# Side-chain swaps in a minibinder against a DNA repair methyltransferase

## The starting design and how it sat

The starting design was a 69-residue, three-helix minibinder set against methylated-DNA-protein-cysteine methyltransferase from Gammaproteobacteria. Every structure and change in binding described here was predicted, not measured.

Target sequence: MSNENASHSAIFFCVRLIPKGKVASYGQIAQLAGLPGRARLVGRVLGMSPTPLPWFRVLRSNGQLAFPEASETARRQSAHLEQEGVAVKKNRVVLKNFGWQPSLDELFLIEAELQSLNTG

Starting binder: SAEEEKEVTEWVADIKKALADPNPDKDRVISMMAGLLDAFKDVADEDPMGVQVKAVHAEFEKFLIEQDQ

In silico complex, binder last:
């Protein structure tokens, strides 16, 4: 598997693993996917998934939604998050309360997947 | 940089193509747009990259409003 395909697959895996009711930043996903400093790559790749991803659980490192407050898309993302019990106030999620902190089991699953993807 | 300008141009083109799809995937286009906005959040509005990002964002918002009528 090429490094590019492995990177994309790692990103998709990490995003799918975000639990219902939790959120993660683009930078956090990059770090978990073994791509530290590559938050931009995460943003580029999310729209390339062949299967649906919980895109609404991914936001900026300060907890803000990427879309401007009052935009239709920000409202749509906020509605998804609030259905999962994630409070959105003034276009922002408080990461201390709702930020994904992967369990040891989740970290193990991610590491095993990264190992599998990098055997190509 | 020249690499970033090429990346923005291609990303914007990909979004425009997805917006023009006769069977658009709203969630995929939302994901593409969100990523672009986050990736270039620090680019000045007068920068050519910022101009492109703002323009495609406006197209995207119109698309969404029309889809949910």
């Amino acid at each position: 598997m090429s490094n590019e395909n492995a990177s994309h697959s790692a990103i998709f895996f990490c995003v799918r693993l975000i639990p219902k009711g939790k959120v993660a930043s683009y930078g956090q996903i990059a770090q978990l996917a073994g791509l530290p400093g590559r938050a931009r790559l995460v943003g580029r790749v999310l729209g390339m998934s062949p299967t649906p991803l919980p895109w609404f659980r991914v936001l900026r490192s300060n907890g803000q939604l990427a879309f401007p407050e009052a935009s239709e898309t920000a409202r749509r993302q906020s509605a998804h998050l609030e259905q999962e019990g994630v409070a959105v106030k003034k276009n922002r999620v408080v990461l201390k309360n709702f930020g994904w902190q992967p369990s040891l089991d989740e970290l193990f699953l991610i590491e095993a997947e990264l190992q599998s993807l990098n055997t190509g | 940089s020249a690499e970033e300008e090429k990346e923005v141009t291609e990303w914007v083109a990909d979004i425009k193509k997805a917006l023009a799809d006769p069977n658009p995937d709203k969630d995929r286009v939302i994901s593409m747009m969100a990523g672009l906005l986050d990736a270039f959040k620090d680019v000045a509005d007068e920068d050519p990259m910022g101009v492109q990002v703002k323009a495609v964002h406006a197209e995207f918002e119109k698309f969404l409003i029309e889809q949910d009528q």

The binder's second helix ran through the middle of the interface. Its Ile30, Met33, Ala34 and Leu37 gathered around target Phe67, while its Asp27 hydrogen-bonded to target Trp55 and its Asp38 formed a salt bridge with target Arg60. The first helix presented Trp11 and several acidic side chains to target Arg40 and Arg44. From the third helix, Glu61 hydrogen-bonded to target Thr73 and the backbone of target Glu72.

Each variant was compared with the parent sequence, meaning the best design up to that point. All swaps refer to binder positions.

## E4D

E4D outperformed the starting design in silico. In the first helix, Glu4 had formed a salt bridge with target Arg40, and aspartate kept it with a side chain one carbon shorter. The unchanged contact did not explain the gain. The swap was carried forward.

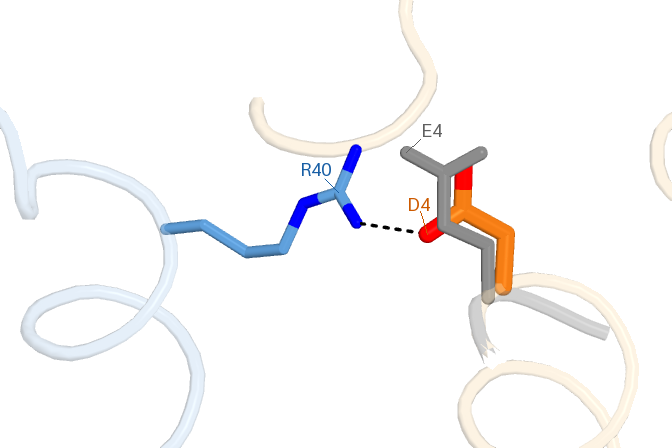
E4D beside target Arg40, with the old side chain in gray, the new one in orange and the target in blue. Throughout, dashed lines are the polar contacts of just the one model drawn; the text counts only contacts that most of the models share.

## W11L

The calculation disfavored W11L. Binder Trp11 had lain against target Gly43 and Arg44, whereas leucine only grazed Arg44. Binder Glu7 also replaced Asp14 as that arginine's salt-bridge partner. A glycine leaves the surface of a helix open to a broad ring, and leucine was probably too small to cover it. Trp11 stayed.

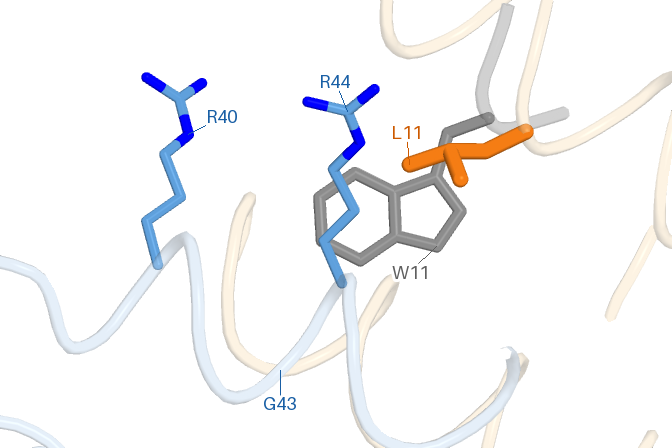
W11L with target Arg40, Gly43 and Arg44.

## A34W and D38Y

Together, A34W and D38Y underperformed by a wide margin in silico and were dropped. Ala34 had touched target Phe67; tryptophan also reached target Tyr26, Leu59, Ala66 and Gln77. Binder Tyr38 still met target Tyr26 and Arg60 but lacked the aspartate's salt bridge. Crowding or the lost charge pair may have outweighed the added contacts, though the paired swaps left the cause open.

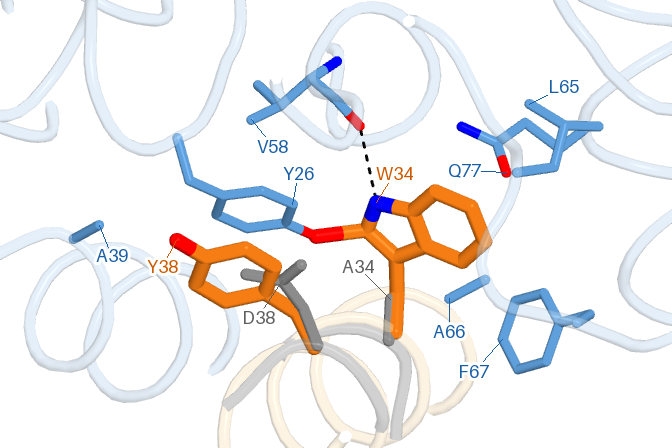
A34W and D38Y among target residues including Tyr26, Ala39, Phe67 and Gln77.

## G35K

G35K was strongly disfavored by the calculation. Gly35, in the second helix, had only brushed target Tyr26 and Gly43, and with lysine the binder could not be placed reliably. The helix probably passed too close to the target to admit a long, charged side chain. Glycine was retained.

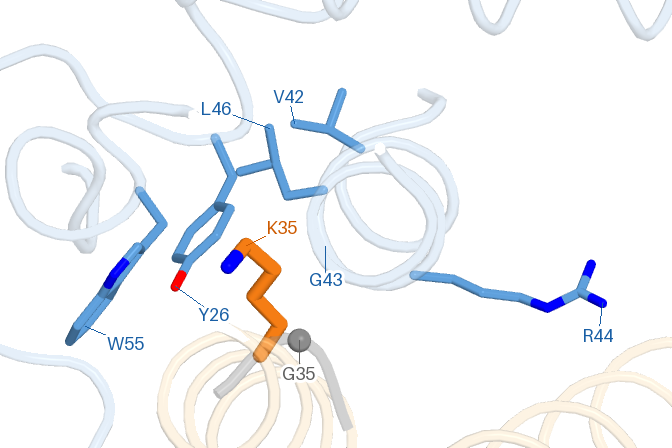
G35K with nearby target residues including Tyr26, Gly43 and Leu46.

## W11Y

In silico, W11Y underperformed the parent sequence. Tyrosine kept the first helix's contact with target Gly43 and Arg44 and added hydrogen bonds to their backbone. Elsewhere, binder Asp27 lost its bond to target Trp55, as did binder Glu61 to the target Glu72 backbone. Taken with leucine, this suggested that the larger ring system mattered, and tryptophan remained.

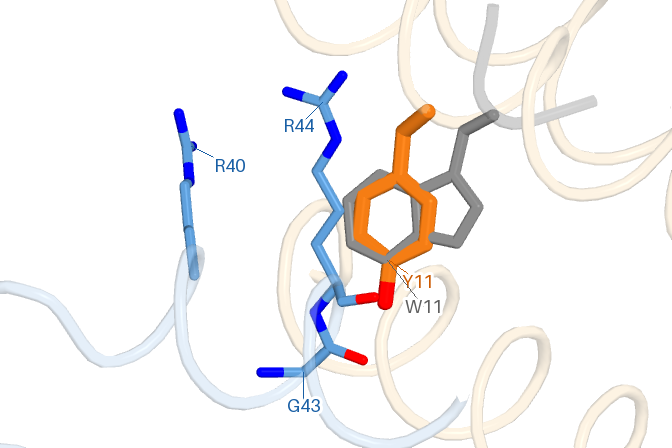
W11Y alongside target Arg40, Gly43 and Arg44.

## A34R

A34R fell far below the parent sequence in the calculation and was discarded. Alanine had rested on target Phe67 at the center of the interface, but the arginine variant had no dependable binding arrangement. Burying a long, positively charged group there was plausibly too costly.

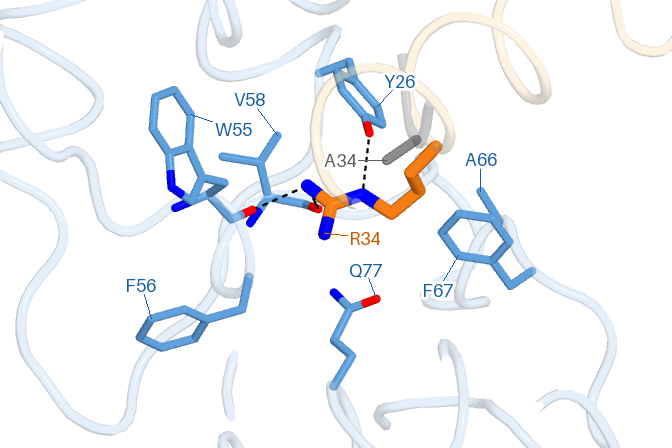
A34R amid target residues including Tyr26, Trp55 and Phe67.

## K41Q and H57T

The pair K41Q and H57T left predicted binding about level. In a binder loop, Gln41 kept lysine's contact with target Arg60 and added a hydrogen bond. In the third helix, Thr57 gave up histidine's contact with target Pro68, and Glu61 lost bonds to target Glu72 and Thr73. Gains and losses may have canceled. Neither swap was kept.

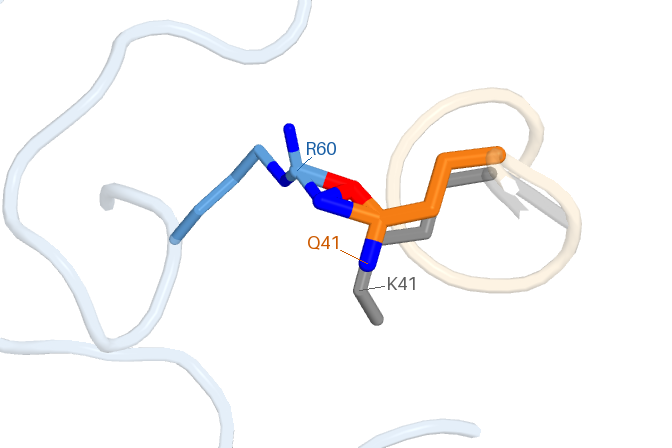
K41Q next to target Arg60.

## S31A and A39R

The calculation favored S31A combined with A39R, and both entered the parent sequence. Ser31 had touched target Leu46, and alanine met target Trp55 as well, a nonpolar setting that plausibly suited a methyl group. Binder Arg39 lay against target Arg40 as alanine had, now bringing like charges together, and binder Asp4 lost its salt bridge there. The chemistry of S31A was easier to rationalize, but neither swap was tested alone.

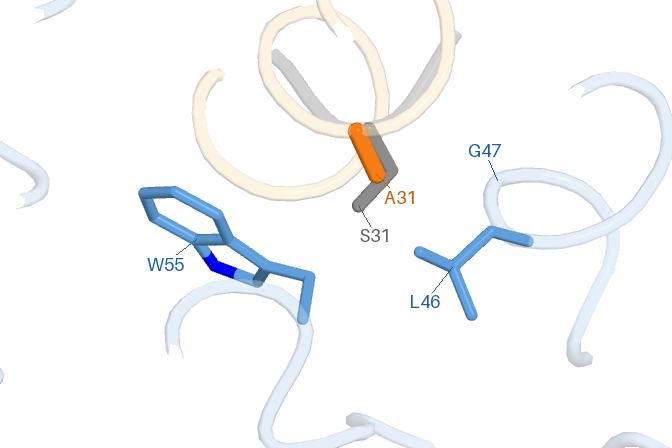
S31A with target Leu46, Gly47 and Trp55.

## A34Q

A34Q made little difference in silico and was not adopted. Glutamine preserved alanine's contact with target Phe67 and hydrogen-bonded to target Tyr26 and the backbone of target Trp55 and Val58. Those bonds may only have repaid the cost of stripping water from the amide, a common trade when a polar group is buried.

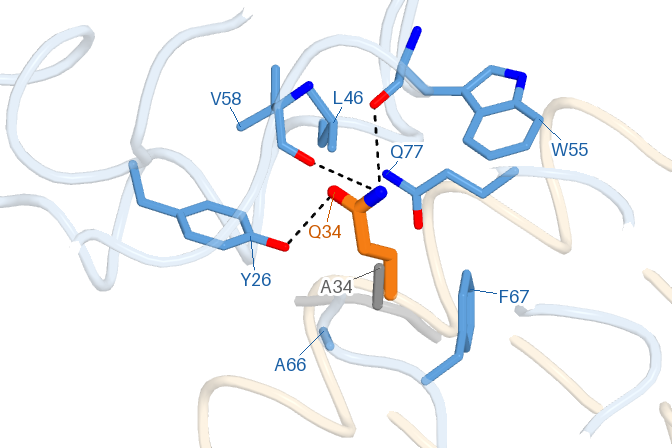
A34Q among target residues including Tyr26, Trp55, Val58 and Phe67.

## I30L

With I30L, the binder outperformed the parent sequence in silico. Isoleucine had contacted target Trp55 and Phe67, and leucine extended this to target Thr73 and Arg76. Nearby, binder Asp27 gained hydrogen bonds to target Trp55 and His80. Leucine is the same size as isoleucine but branches farther from the backbone, which probably fitted this patch better. The swap was carried forward.

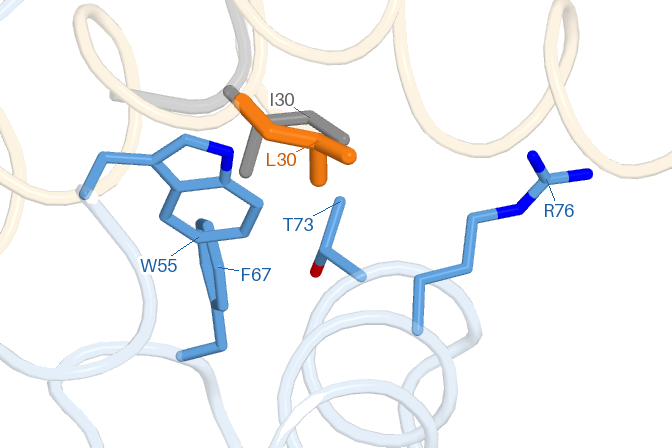
I30L with target Trp55, Phe67, Thr73 and Arg76.

## D38E

The calculation was indifferent to D38E. Like aspartate, glutamate leaned on target Tyr26 and formed a salt bridge with target Arg60. This second-helix site apparently tolerated extra length when the charge was preserved. Asp38 stayed.

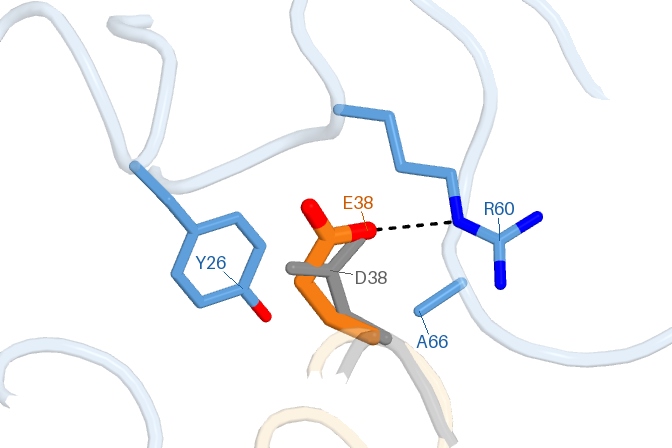
D38E near target Tyr26, Arg60 and Ala66.

## A34M

A34M roughly matched the parent sequence in silico. Methionine added target Trp55 to the existing Phe67 contact, while binder Asp27 lost its hydrogen bond to that tryptophan. As with glutamine, a flexible, uncharged side chain seemed to fit without benefit, so alanine remained.

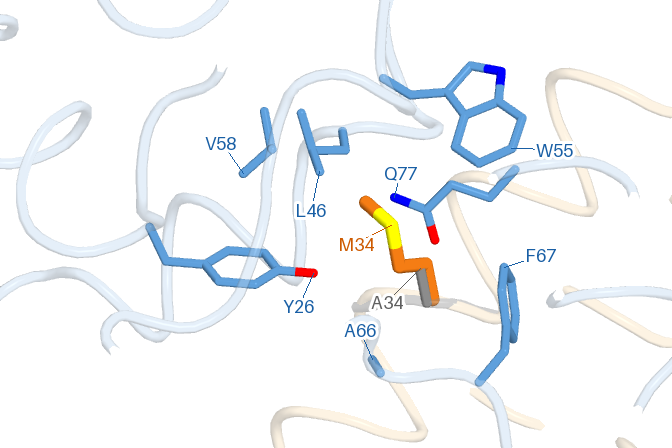
A34M surrounded by target residues including Tyr26, Trp55 and Phe67.

## D27N

Predicted binding hardly moved with D27N. Asparagine reproduced the aspartate's hydrogen bonds to target Trp55 and His80, and binder Arg28 gained one to the backbone of target Ser49. The negative charge therefore appeared dispensable at this end of the second helix. The parent sequence was unchanged.

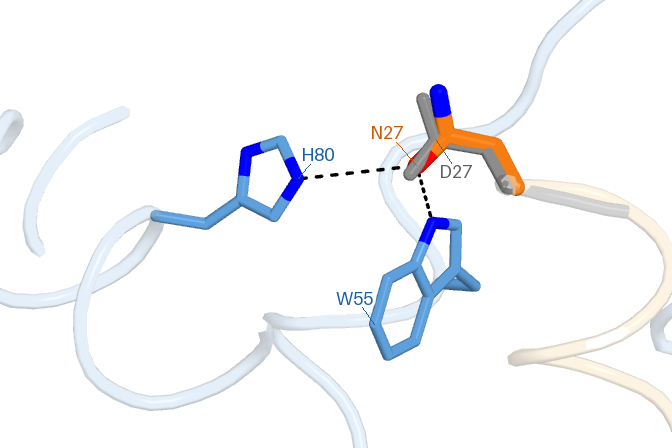
D27N beside target Trp55 and His80.

## I65H

I65H was neutral in the calculation and was set aside. Near the end of the third helix, isoleucine and histidine each rested against target Glu72. That such different side chains served equally suggested an undemanding position at the rim.

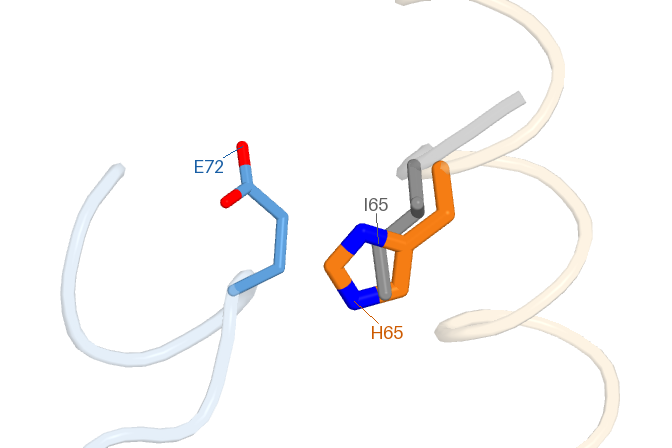
I65H next to target Glu72.

## A31T

A31T performed about as well as the parent sequence in silico. Threonine held alanine's contacts with target Leu46 and Trp55. Binder Asp4 regained its salt bridge to target Arg40, while other contacts lapsed, including that of binder Leu30 with target Arg76. A little extra bulk seemed acceptable, but Ala31 was kept.

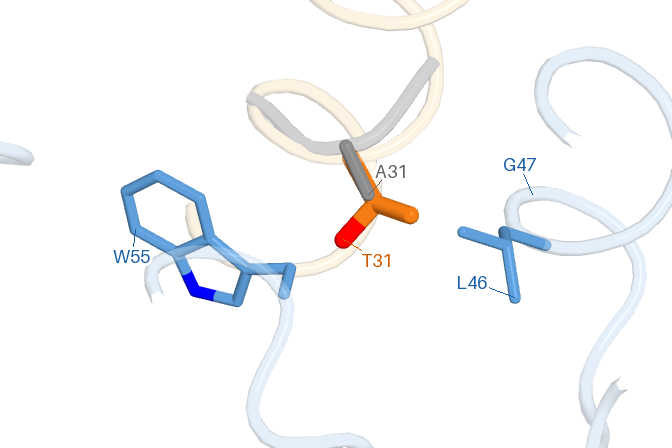
A31T with target Leu46, Gly47 and Trp55.

## E61I

The calculation heavily disfavored E61I. Binder Glu61 had hydrogen-bonded to the backbone of target Glu72 and Thr73 and to the Thr73 side chain, and its replacement left no trustworthy model of the complex. Those residues begin a target helix, where free backbone NH groups welcome a carboxylate. Isoleucine cannot cap a helix this way, which likely explained the drop. Glutamate stayed.

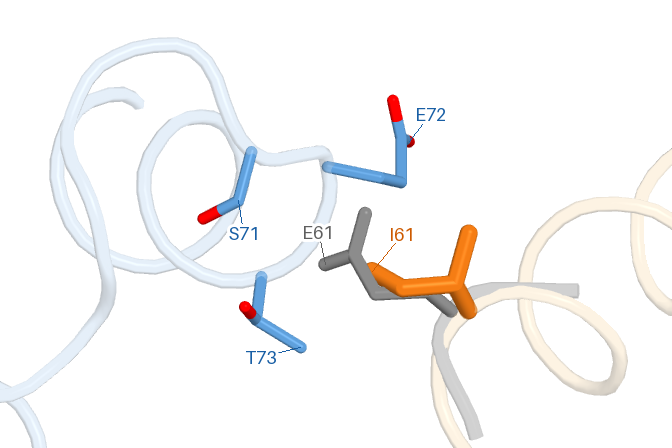
E61I, overlaid on the earlier design's pose, with target Ser71, Glu72 and Thr73.

## A31Y

A31Y greatly underperformed in silico and was not retained. Beyond alanine's partners, target Leu46 and Trp55, tyrosine reached target Gly47 and Leu53 and made backbone hydrogen bonds. However, binder Asp27 lost its bonds to target Trp55 and His80, and binder Leu30 parted from target Arg76. Since serine, alanine and threonine had all fitted, the ring was probably too bulky for the helix to seat properly.

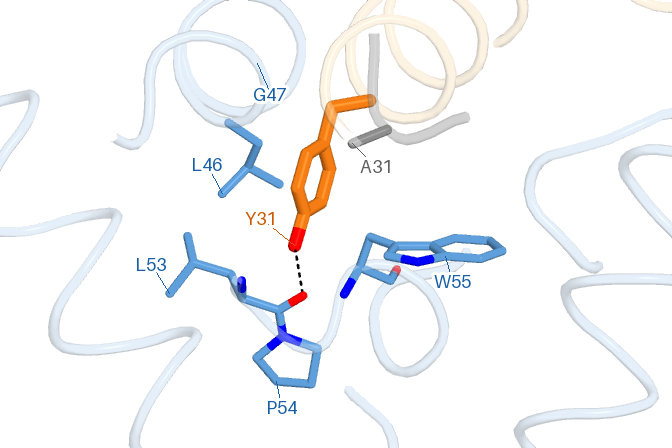
A31Y among target Leu46, Gly47, Leu53, Pro54 and Trp55.

## D27L and L64Q

D27L together with L64Q was sharply disfavored by the calculation, and neither was kept. Asp27 had hydrogen-bonded to target Trp55 and His80, and Leu64 had nestled against target Glu72, Thr73 and Arg76. The variant's placement was too uncertain to interpret. Losing the polar bonds, the nonpolar packing or both could have been responsible.

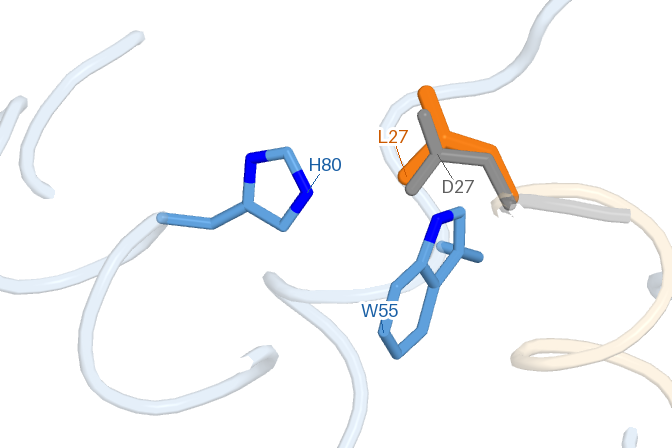
D27L, overlaid on the earlier design's pose, with target Trp55 and His80.

## M33D

M33D came out about even in silico. Aspartate touched target Phe67 as methionine had, with some reshuffling of contacts at target Thr73 and His80. A charge would usually be costly in a buried nonpolar site, so this second-helix position may have been partly open to water. Met33 remained.

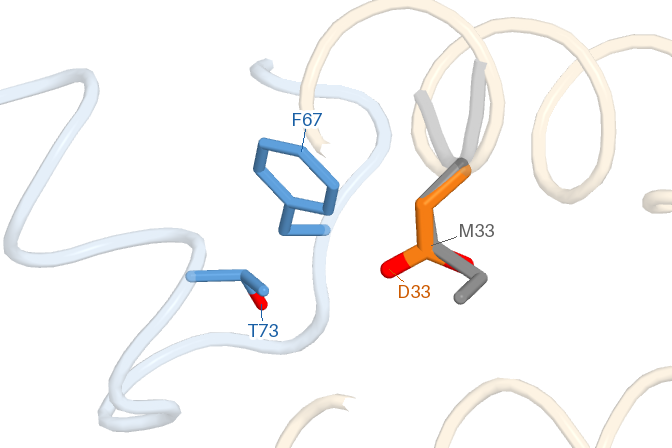
M33D near target Phe67 and Thr73.

## The resulting design

The best design overall carried E4D, I30L, S31A and A39R. It far outperformed the starting design in silico, and its interface was predicted with confidence.

Final binder: SAEDEKEVTEWVADIKKALADPNPDKDRVLAMMAGLLDRFKDVADEDPMGVQVKAVHAEFEKFLIEQDQ

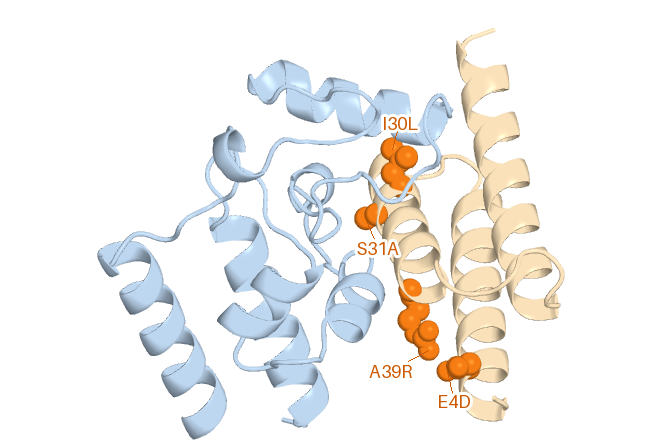
The whole final complex, with the target in pale blue, the binder in pale orange and side chains that differ from the start as orange spheres.

## What this target wants from a binder

The predictions favored a close-fitting second helix over target Leu46, Trp55 and Phe67. On the binder, that meant leucine at 30, a small side chain at 31 and glycine rather than lysine at 35. Alanine sufficed at 34, where glutamine and methionine were tolerated.

Around this core, the favored binder had tryptophan at 11 against target Gly43 and Arg44, and glutamate at 61 to meet the helix end at target Glu72 and Thr73. It also held a hydrogen-bonding aspartate or asparagine at 27 and either acidic residue at 38, facing target Arg60. Aspartate was preferred to glutamate at 4 for unclear reasons, while the separate value of binder Arg39 remained unknown. Binder positions 33 and 65 each accepted a very different residue.

The predictions argued against tyrosine at 31, arginine at 34, lysine at 35, smaller replacements for Trp11 and isoleucine at 61, as well as the pairs A34W with D38Y and D27L with L64Q. Extra contacts alone did not ensure better predicted binding, and side chains that suited the available space and preserved the surrounding polar bonds appeared the safer choice.